Tuning a minibinder against a Uma2 family endonuclease

A tyrosine on one of the target's helices was the only aromatic residue in a site otherwise made of aliphatic and polar side chains. The target was a Uma2 family endonuclease from Chloroflexota, possibly a single domain of it, and the binder had 89 residues. Every structure and binding effect described here was predicted by computation, and none was measured.

Target sequence: MLAGGSINHALVIANLIGILYGALRGKPCRVYNSDIRLQLSKARYVYPDITVSCDERDKGQGDSIRYPRLVVEVLSPSTEAFDRGRKAAYYRECASL

Starting binder: QKKKKKFKVLEIILSDLKGEHLIIEIELHGNFIYIDIRDAGGNRLQIVLPEKSAKDKEDMKIIKKLIKEFAKNYVEEKKKKKKKKKKKQ

Computed backbone of the complex, before any changes:
């Protein structure tokens, strides 16, 4: 999870979520922001900027998404090096990704 | 010499985006596709999806919209930088 971002980073994420929400209307899919963790394995979690899941197993009262259909990250030059090394390794470990 | 494999649907959609001044890289890792999009300003959009989603035209239309929205933000920033340079001259 990023400690924070620029105004442009926040705007782009909000607009991408809006696009995803509109495009997924009528489908069994939900769009989540960075407040829900994505479980990559039993011991590894990340907080992507945007996670989409269409799996009924993710629609309970849990605190983690386990079966994502789409993950989206927005990176800026000021945060790229910090996120690239850590998150890229985590995503490669996820069986469902 | 070796090229990363690309799905035909992805290639068609991404070719439509070539005029957006983006560097687009696609990598297959495991059963997942990693799409990495960079603009000239160093901003980056990363999209990760299951391999089978690359065959779904509706999913690819959504991804194209995401990439176009990302690229739109860069164009607006470029216009603002040009205006600042004019003021200093």
């Amino acid at each position: 999870m990023l400690a924070g971002g620029s105004i442009n980073h926040a705007l782009v994420i909000a607009n991408l979520i809006g696009i995803l929400y509109g495009a997924l209307r009528g489908k069994p899919c939900r769009v989540y922001n960075s407040d829900i963790r994505l479980q990559l394995s039993k011991a590894r979690y990340v907080y992507p900027d945007i996670t989409v899941s269409c799996d009924e197993r993710d629609k309970g009262q849990g605190d983690s998404i386990r079966y994502p259909r789409l993950v989206v990250e927005v990176l800026s030059p000021s945060t790229e090096a910090f996120d690239r090394g850590r998150k890229a390794a985590y995503y490669r470990e996820c069986a469902s990704l | 010499q070796k090229k990363k494999k690309k799905f035909k649907v992805l290639e068609i959609i991404l070719s439509d985006l070539k005029g957006e001044h983006l560097i687009i890289e696609i990598e297959l890792h495991g059963n997942f596709i990693y799409i990495d999009i960079r603009d000239a300003g160093g901003n980056r959009l990363q999209i990760v999806l299951p391999e089978k989603s690359a065959k779904d035209k509706e999913d690819m239309k959504i991804i194209k919209k995401l990439i176009k929205e990302f690229a739109k933000n860069y164009v607006e920033e470029k216009k603002k930088k040009k205006k600042k340079k004019k003021k200093k001259q």

In the starting model, the binder's third strand paired with the target strand running from Val71 to Leu75, and its second helix lay along the target helix carrying Asn15, Leu16 and Ile19. Every swap was made in the binder, and each mutant was compared with the parent, meaning the best design up to that point.

1. The first mutant changed leucine 45 to glutamate, valine 48 to isoleucine and glutamate 58 to lysine. On the target, Leu45 had grazed Leu16 and Val72 through Val74, Val48 had paired backbones with Val71, and Glu58 had formed a salt bridge with Lys27. The predicted result, in short, was far worse, and the parent stayed. No reliable pose emerged. A charge near nonpolar residues or a lysine facing a lysine could have been responsible.

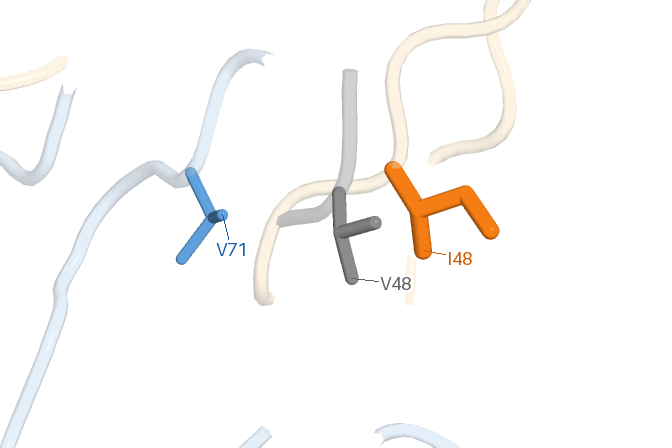
Valine 48 to isoleucine, overlaid on the parent's pose by target Val71, with the old side chain gray, the new one orange and target residues blue. Each close-up shows one of several predicted models, with close polar atoms joined by dashes; a bond that most other predictions lack is treated as absent in the text.

2. Leucine 49, in light contact with target Arg69 and Leu70, was changed to aspartate. The target was predicted to find this a much looser partner, and the mutant was dropped. It could not be placed with confidence. Despite the nearby arginine, the leucine may have been needed to support the binder's strand.

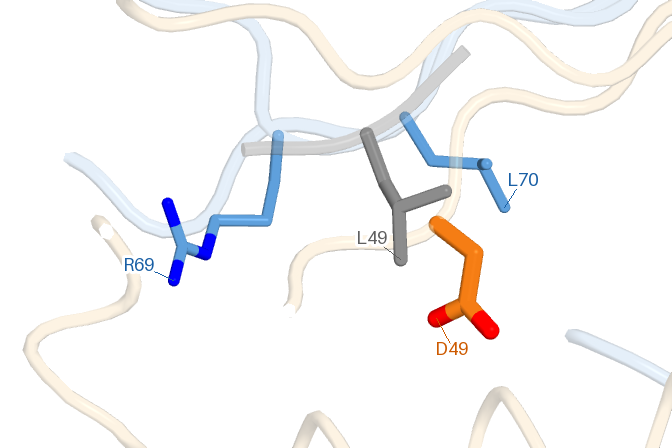
Leucine 49 to aspartate, with target Arg69 and Leu70.

3. Serine 53 to glutamate came with leucine 66 to phenylalanine. The serine had brushed target Arg69, while the leucine had nestled against target Leu16, Ile19 and Leu20. Predicted affinity fell steeply, so the parent was kept. No convincing complex formed. The ring may have been too bulky for that patch, though the swaps were not separated.

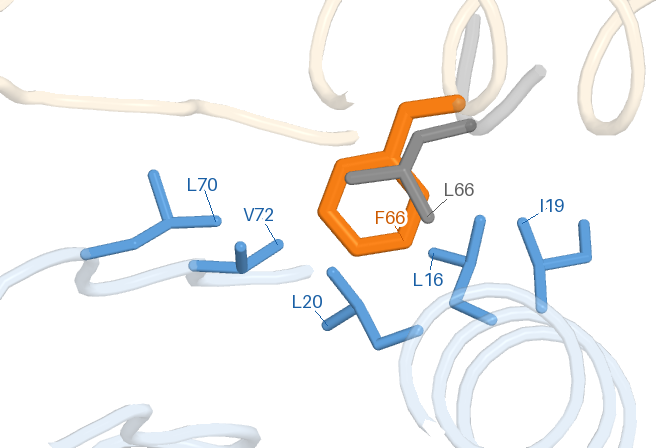
Leucine 66 to phenylalanine, with target Leu16, Ile19, Leu20, Leu70 and Val72.

4. Leucine 45 to glutamate was made alone, at the edge of target Leu16, Val72 and Val74. The computed verdict was severe impairment, and the parent stood. The pose again became uncertain, so this swap was enough to account for the first mutant. Even a lightly touching side chain can be sheltered from water, which probably made a charge costly here.

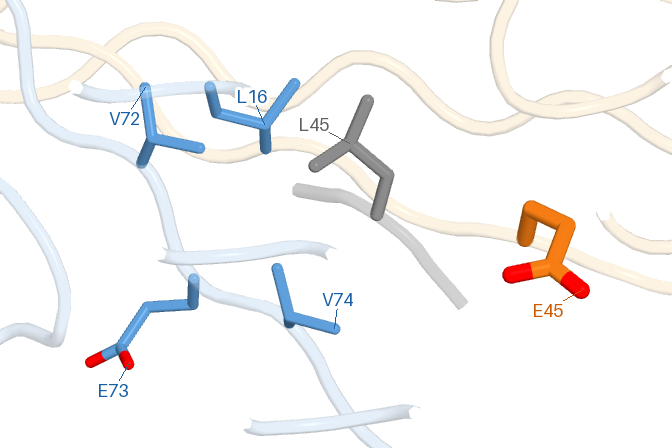
Leucine 45 to glutamate, overlaid on the parent's pose by target Leu16, Val72, Glu73 and Val74.

5. Glutamate 58 to aspartate was paired with glutamate 69 to isoleucine. Glu58 had bridged to target Lys27, and Glu69 had hydrogen-bonded to target Asn15 while lying across Leu16 and Ile19. In a word, the prediction was worse, and neither swap was kept. The shorter aspartate hardly reached Lys27, and isoleucine retained the packing without the hydrogen bond. Either polar loss could have mattered.

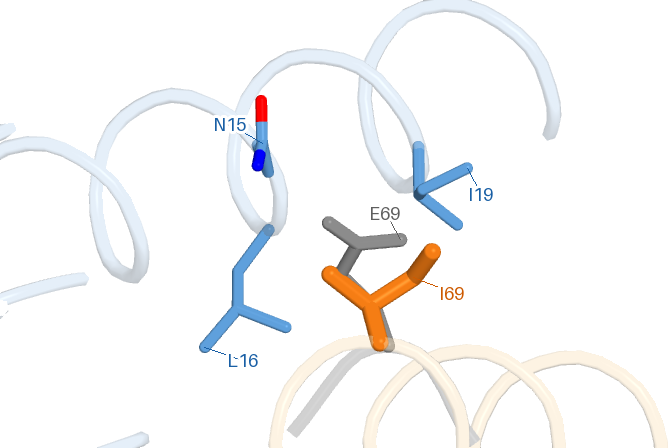
Glutamate 69 to isoleucine, with target Asn15, Leu16 and Ile19.

6. Leucine 66, seated on target Leu16, Ile19 and Leu20, was changed to histidine. This made a far looser partner in the model and was discarded. No dependable pose remained. A flat, polar ring probably suited the aliphatic patch poorly.

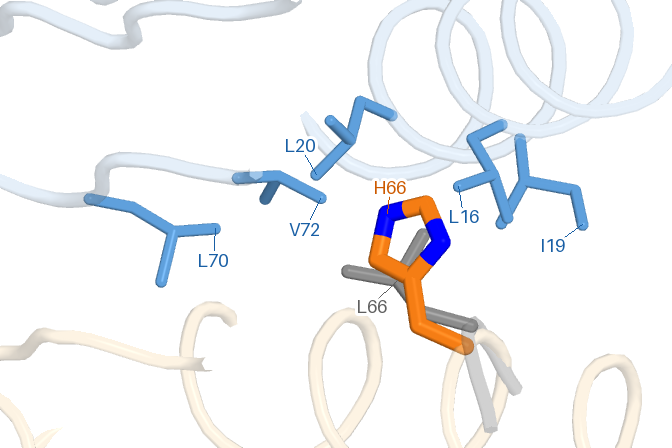
Leucine 66 to histidine, overlaid on the parent's pose by target Leu16, Ile19, Leu20, Leu70 and Val72.

7. Histidine 29, which had rested on target Arg92, was changed to valine. Predicted affinity went up, and this mutant became the parent. Valine still met Arg92. Elsewhere, binder Val48 gained contact with target Tyr91, while binder Tyr34 lost its hydrogen bond to that residue's backbone. The smaller side chain may have let the sheet settle differently.

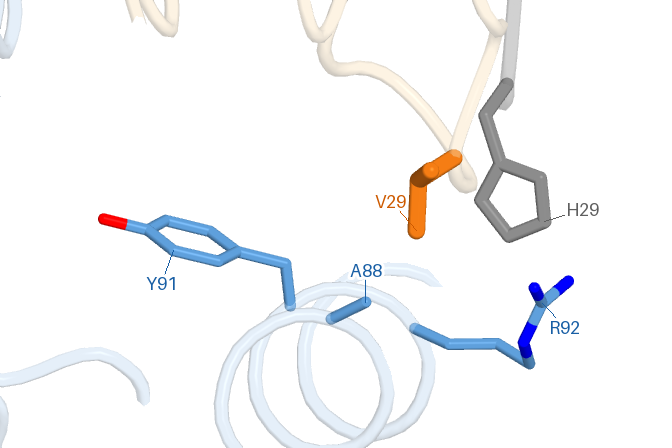
Histidine 29 to valine, with target Ala88, Tyr91 and Arg92.

8. Proline 50, which had leaned on target Arg69, was changed to tryptophan. The computed verdict was essentially no change, and proline stayed. The tryptophan only skimmed target Pro68 and Arg69, so its extra surface apparently found little to cover.

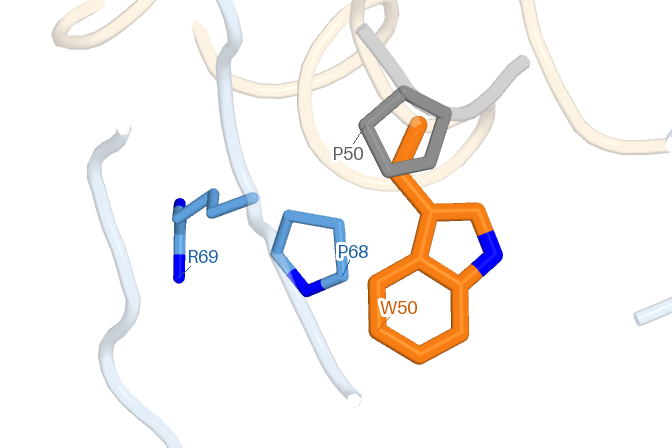
Proline 50 to tryptophan, with target Pro68 and Arg69.

9. This mutant combined glycine 42 to aspartate, valine 48 to tryptophan and tyrosine 74 to tryptophan. Gly42 had grazed target Ser76 and Pro77, Val48 had met target Val71 and Tyr91, and Tyr74 had no steady contact. The one-word prediction was better, and all three swaps passed into the new parent. Trp48 kept the backbone pairing and spread across target Val71, Lys87, Ala88 and Tyr91, while Asp42 and Trp74 touched little or nothing. Binder Asn73 also gained a hydrogen bond to target Asn8. The broad ring at 48 was the likeliest contributor, though it was never tested alone.

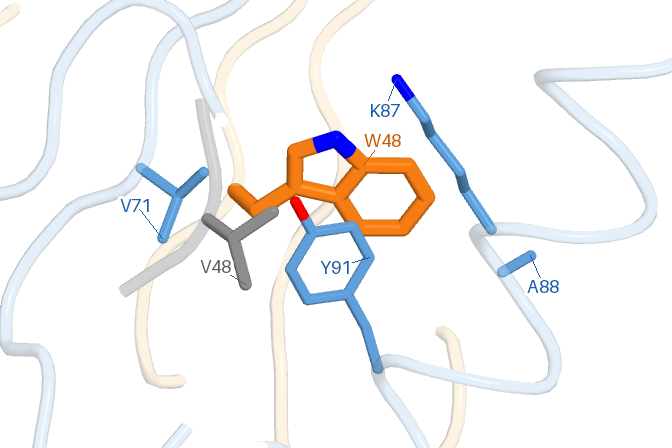
Valine 48 to tryptophan, with target Val71, Lys87, Ala88 and Tyr91.

10. Arginine 44 was changed to methionine. It had paired backbones with target Leu75, packed against it and formed a salt bridge with target Glu80. The target was predicted to find this a much unchanged partner, so the parent remained. Methionine kept the Leu75 contacts and traded the salt bridge for packing on target Arg84, suggesting that the charge was dispensable.

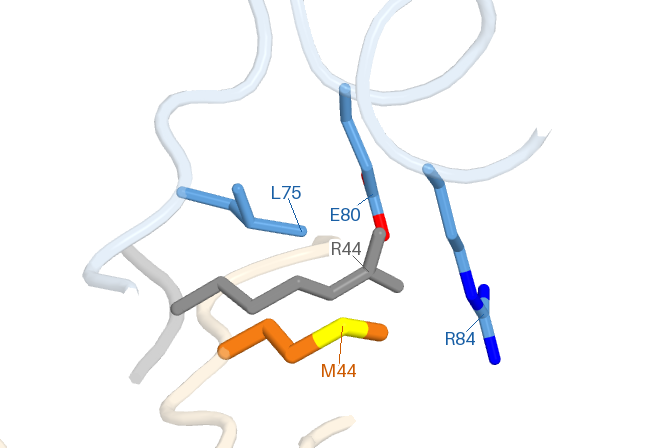
Arginine 44 to methionine, with target Leu75, Glu80 and Arg84.

11. Asparagine 73 to methionine accompanied glutamate 77 to threonine. Both old residues had met target Asn8, the asparagine through a hydrogen bond, and it had also touched target Val12. Predicted affinity went down, and the pair was set aside. Methionine covered target Leu11, Val12 and Asn15, but threonine scarcely reached Asn8, and binder Glu69 lost its hold on Asn15. The added packing apparently did not repay the lost hydrogen bonds.

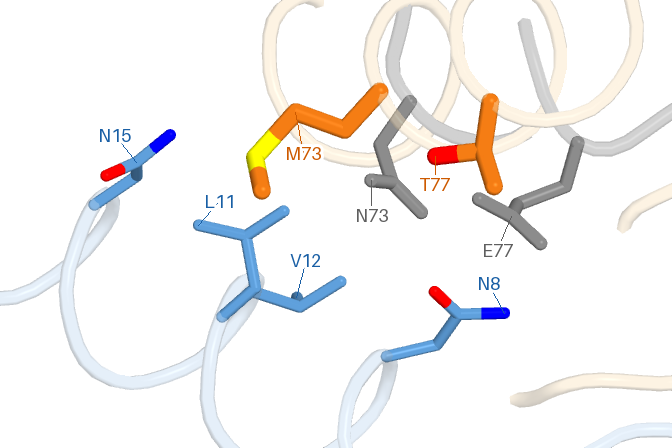
Asparagine 73 to methionine and glutamate 77 to threonine, with target Asn8, Leu11, Val12 and Asn15.

12. Phenylalanine 32 to leucine was joined by phenylalanine 70 to tyrosine. Phe32 had lain against target Tyr91, Arg92 and Leu97, and Phe70 had brushed target Val12. The computed verdict was improvement, making this the parent. Leu32 kept Tyr91 and Leu97, while Tyr70 remained marginal. Binder Val29 regained a contact with Arg92 that had lapsed in the ninth mutant, and binder Gln46 hydrogen-bonded to target Lys87. Leucine may have eased crowding, but neither swap was isolated.

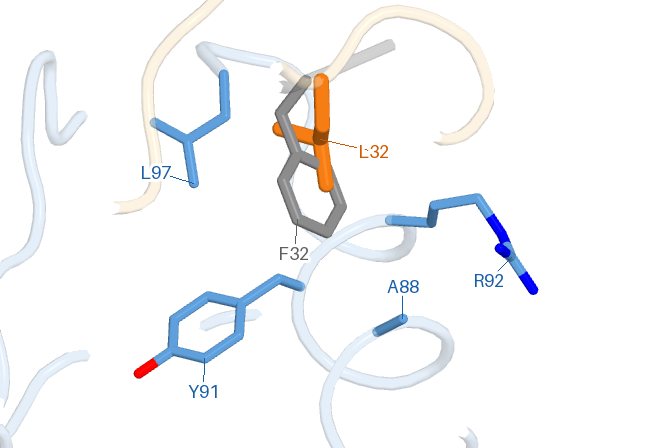
Phenylalanine 32 to leucine, with target Ala88, Tyr91, Arg92 and Leu97.

13. The swaps were aspartate 42 to glycine, serine 53 to histidine and aspartate 56 to glutamate. Asp42 had skirted the target around Pro77 and Glu80, and the other two had grazed target Arg69. The prediction was, in a word, neutral, and the parent was retained. His53 hydrogen-bonded to Arg69, but binder Gln46 and Trp48 lost target Lys87, so gains and losses may have cancelled.

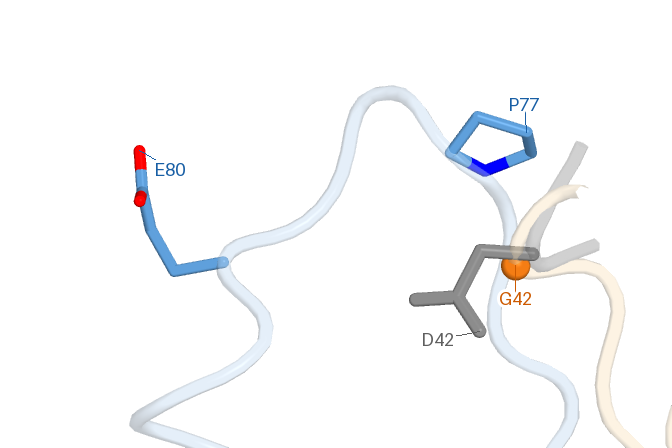
Aspartate 42 to glycine, with target Pro77 and Glu80.

14. Valine 29 to tyrosine, asparagine 31 to isoleucine and asparagine 73 to glycine came together. On the target, these had respectively rested on Arg92, brushed Leu97, and met Asn8 and Val12. The mutant was modelled as a far looser partner and went no further. It had no trustworthy pose. Bulk at 29 or a helix-weakening glycine at 73 could have been the cause.

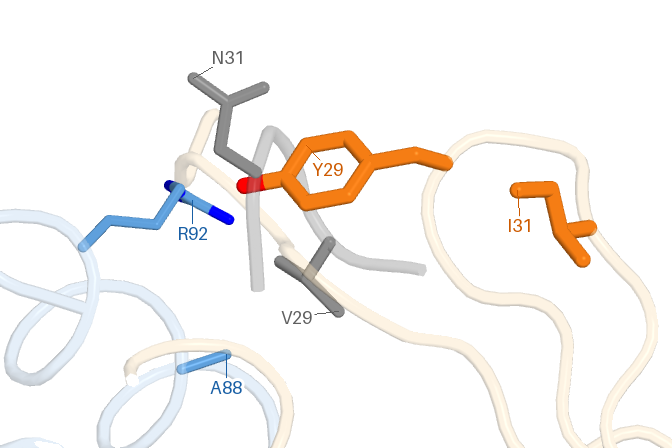
Asparagine 31 to isoleucine and valine 29 to tyrosine, overlaid on the parent's pose by target Ala88 and Arg92.

15. Leucine 66, still against target Leu16, Ile19 and Leu20, was changed to lysine. Predicted affinity dropped sharply, and leucine stayed. The model found no secure placement, probably because the patch could not accommodate a charge. Together with the phenylalanine and histidine mutants, this suggested that both shape and nonpolar character mattered.

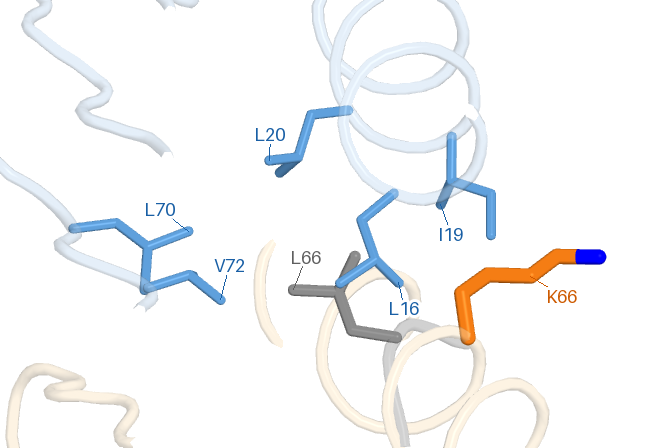
Leucine 66 to lysine, overlaid on the parent's pose by target Leu16, Ile19, Leu20, Leu70 and Val72.

16. This mutant carried isoleucine 47 to tyrosine, asparagine 73 to tryptophan and glutamate 77 to glutamine. Ile47 had sat on target Val72, Asn73 had met target Asn8 and Val12, and Glu77 had touched Asn8. The computed verdict was heavy impairment, and the parent held. Tyr47 and Trp73 still packed on the same residues, but Gln77 barely reached Asn8, and the hydrogen bonds to target Asn8 and Asn15 vanished. The larger rings may have displaced the helix, although the contacts did not fully explain so large a drop.

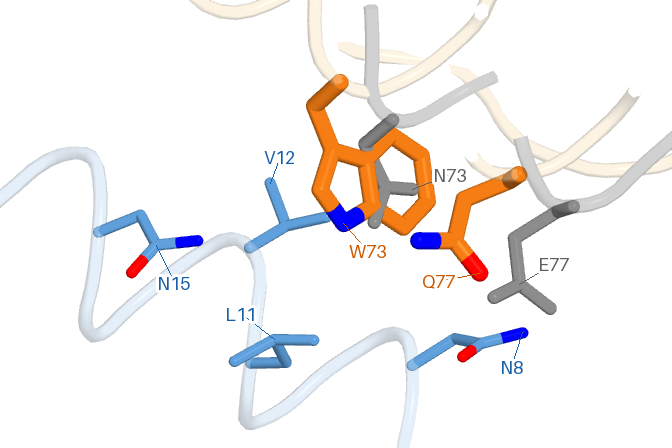
Asparagine 73 to tryptophan and glutamate 77 to glutamine, with target Asn8, Leu11, Val12 and Asn15.

The twelfth mutant was the best overall, with a confidently modelled interface and predicted binding far better than at the start. It carried Val29, Leu32, Asp42, Trp48, Tyr70 and Trp74.

Final binder: QKKKKKFKVLEIILSDLKGEHLIIEIELVGNLIYIDIRDAGDNRLQIWLPEKSAKDKEDMKIIKKLIKEYAKNWVEEKKKKKKKKKKKQ

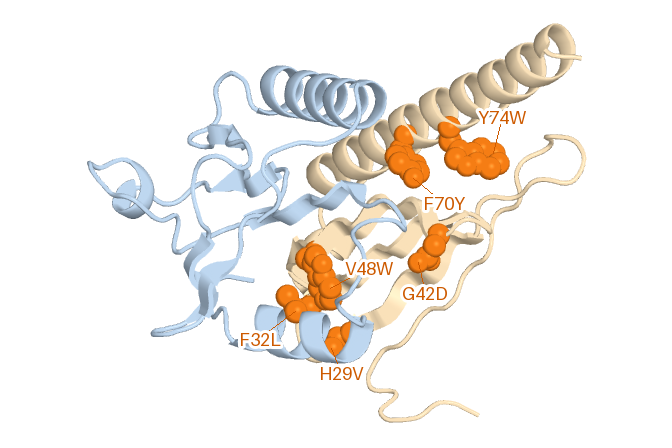
The whole final complex, with the target pale blue, the binder pale orange and the side chains that differ from the start as orange spheres.

The predictions favored a binder whose positions 44, 46 and 48 paired backbones with target Leu75, Glu73 and Val71, and whose Leu66 covered target Leu16, Ile19 and Leu20. Around target Tyr91 and Arg92, they favored valine at binder position 29 and, as parts of combined swaps, a broad tryptophan at 48 and leucine at 32. The preferred designs also kept polar partners along the helix: binder Glu58 for target Lys27, Glu69 for Asn15 and Asn73 for Asn8. Binder positions 44 and 50 tolerated the swaps tried. The changes to avoid were acidic residues at binder positions 45 and 49, rings or charge at 66, and trading the helix's hydrogen bonds for nonpolar bulk.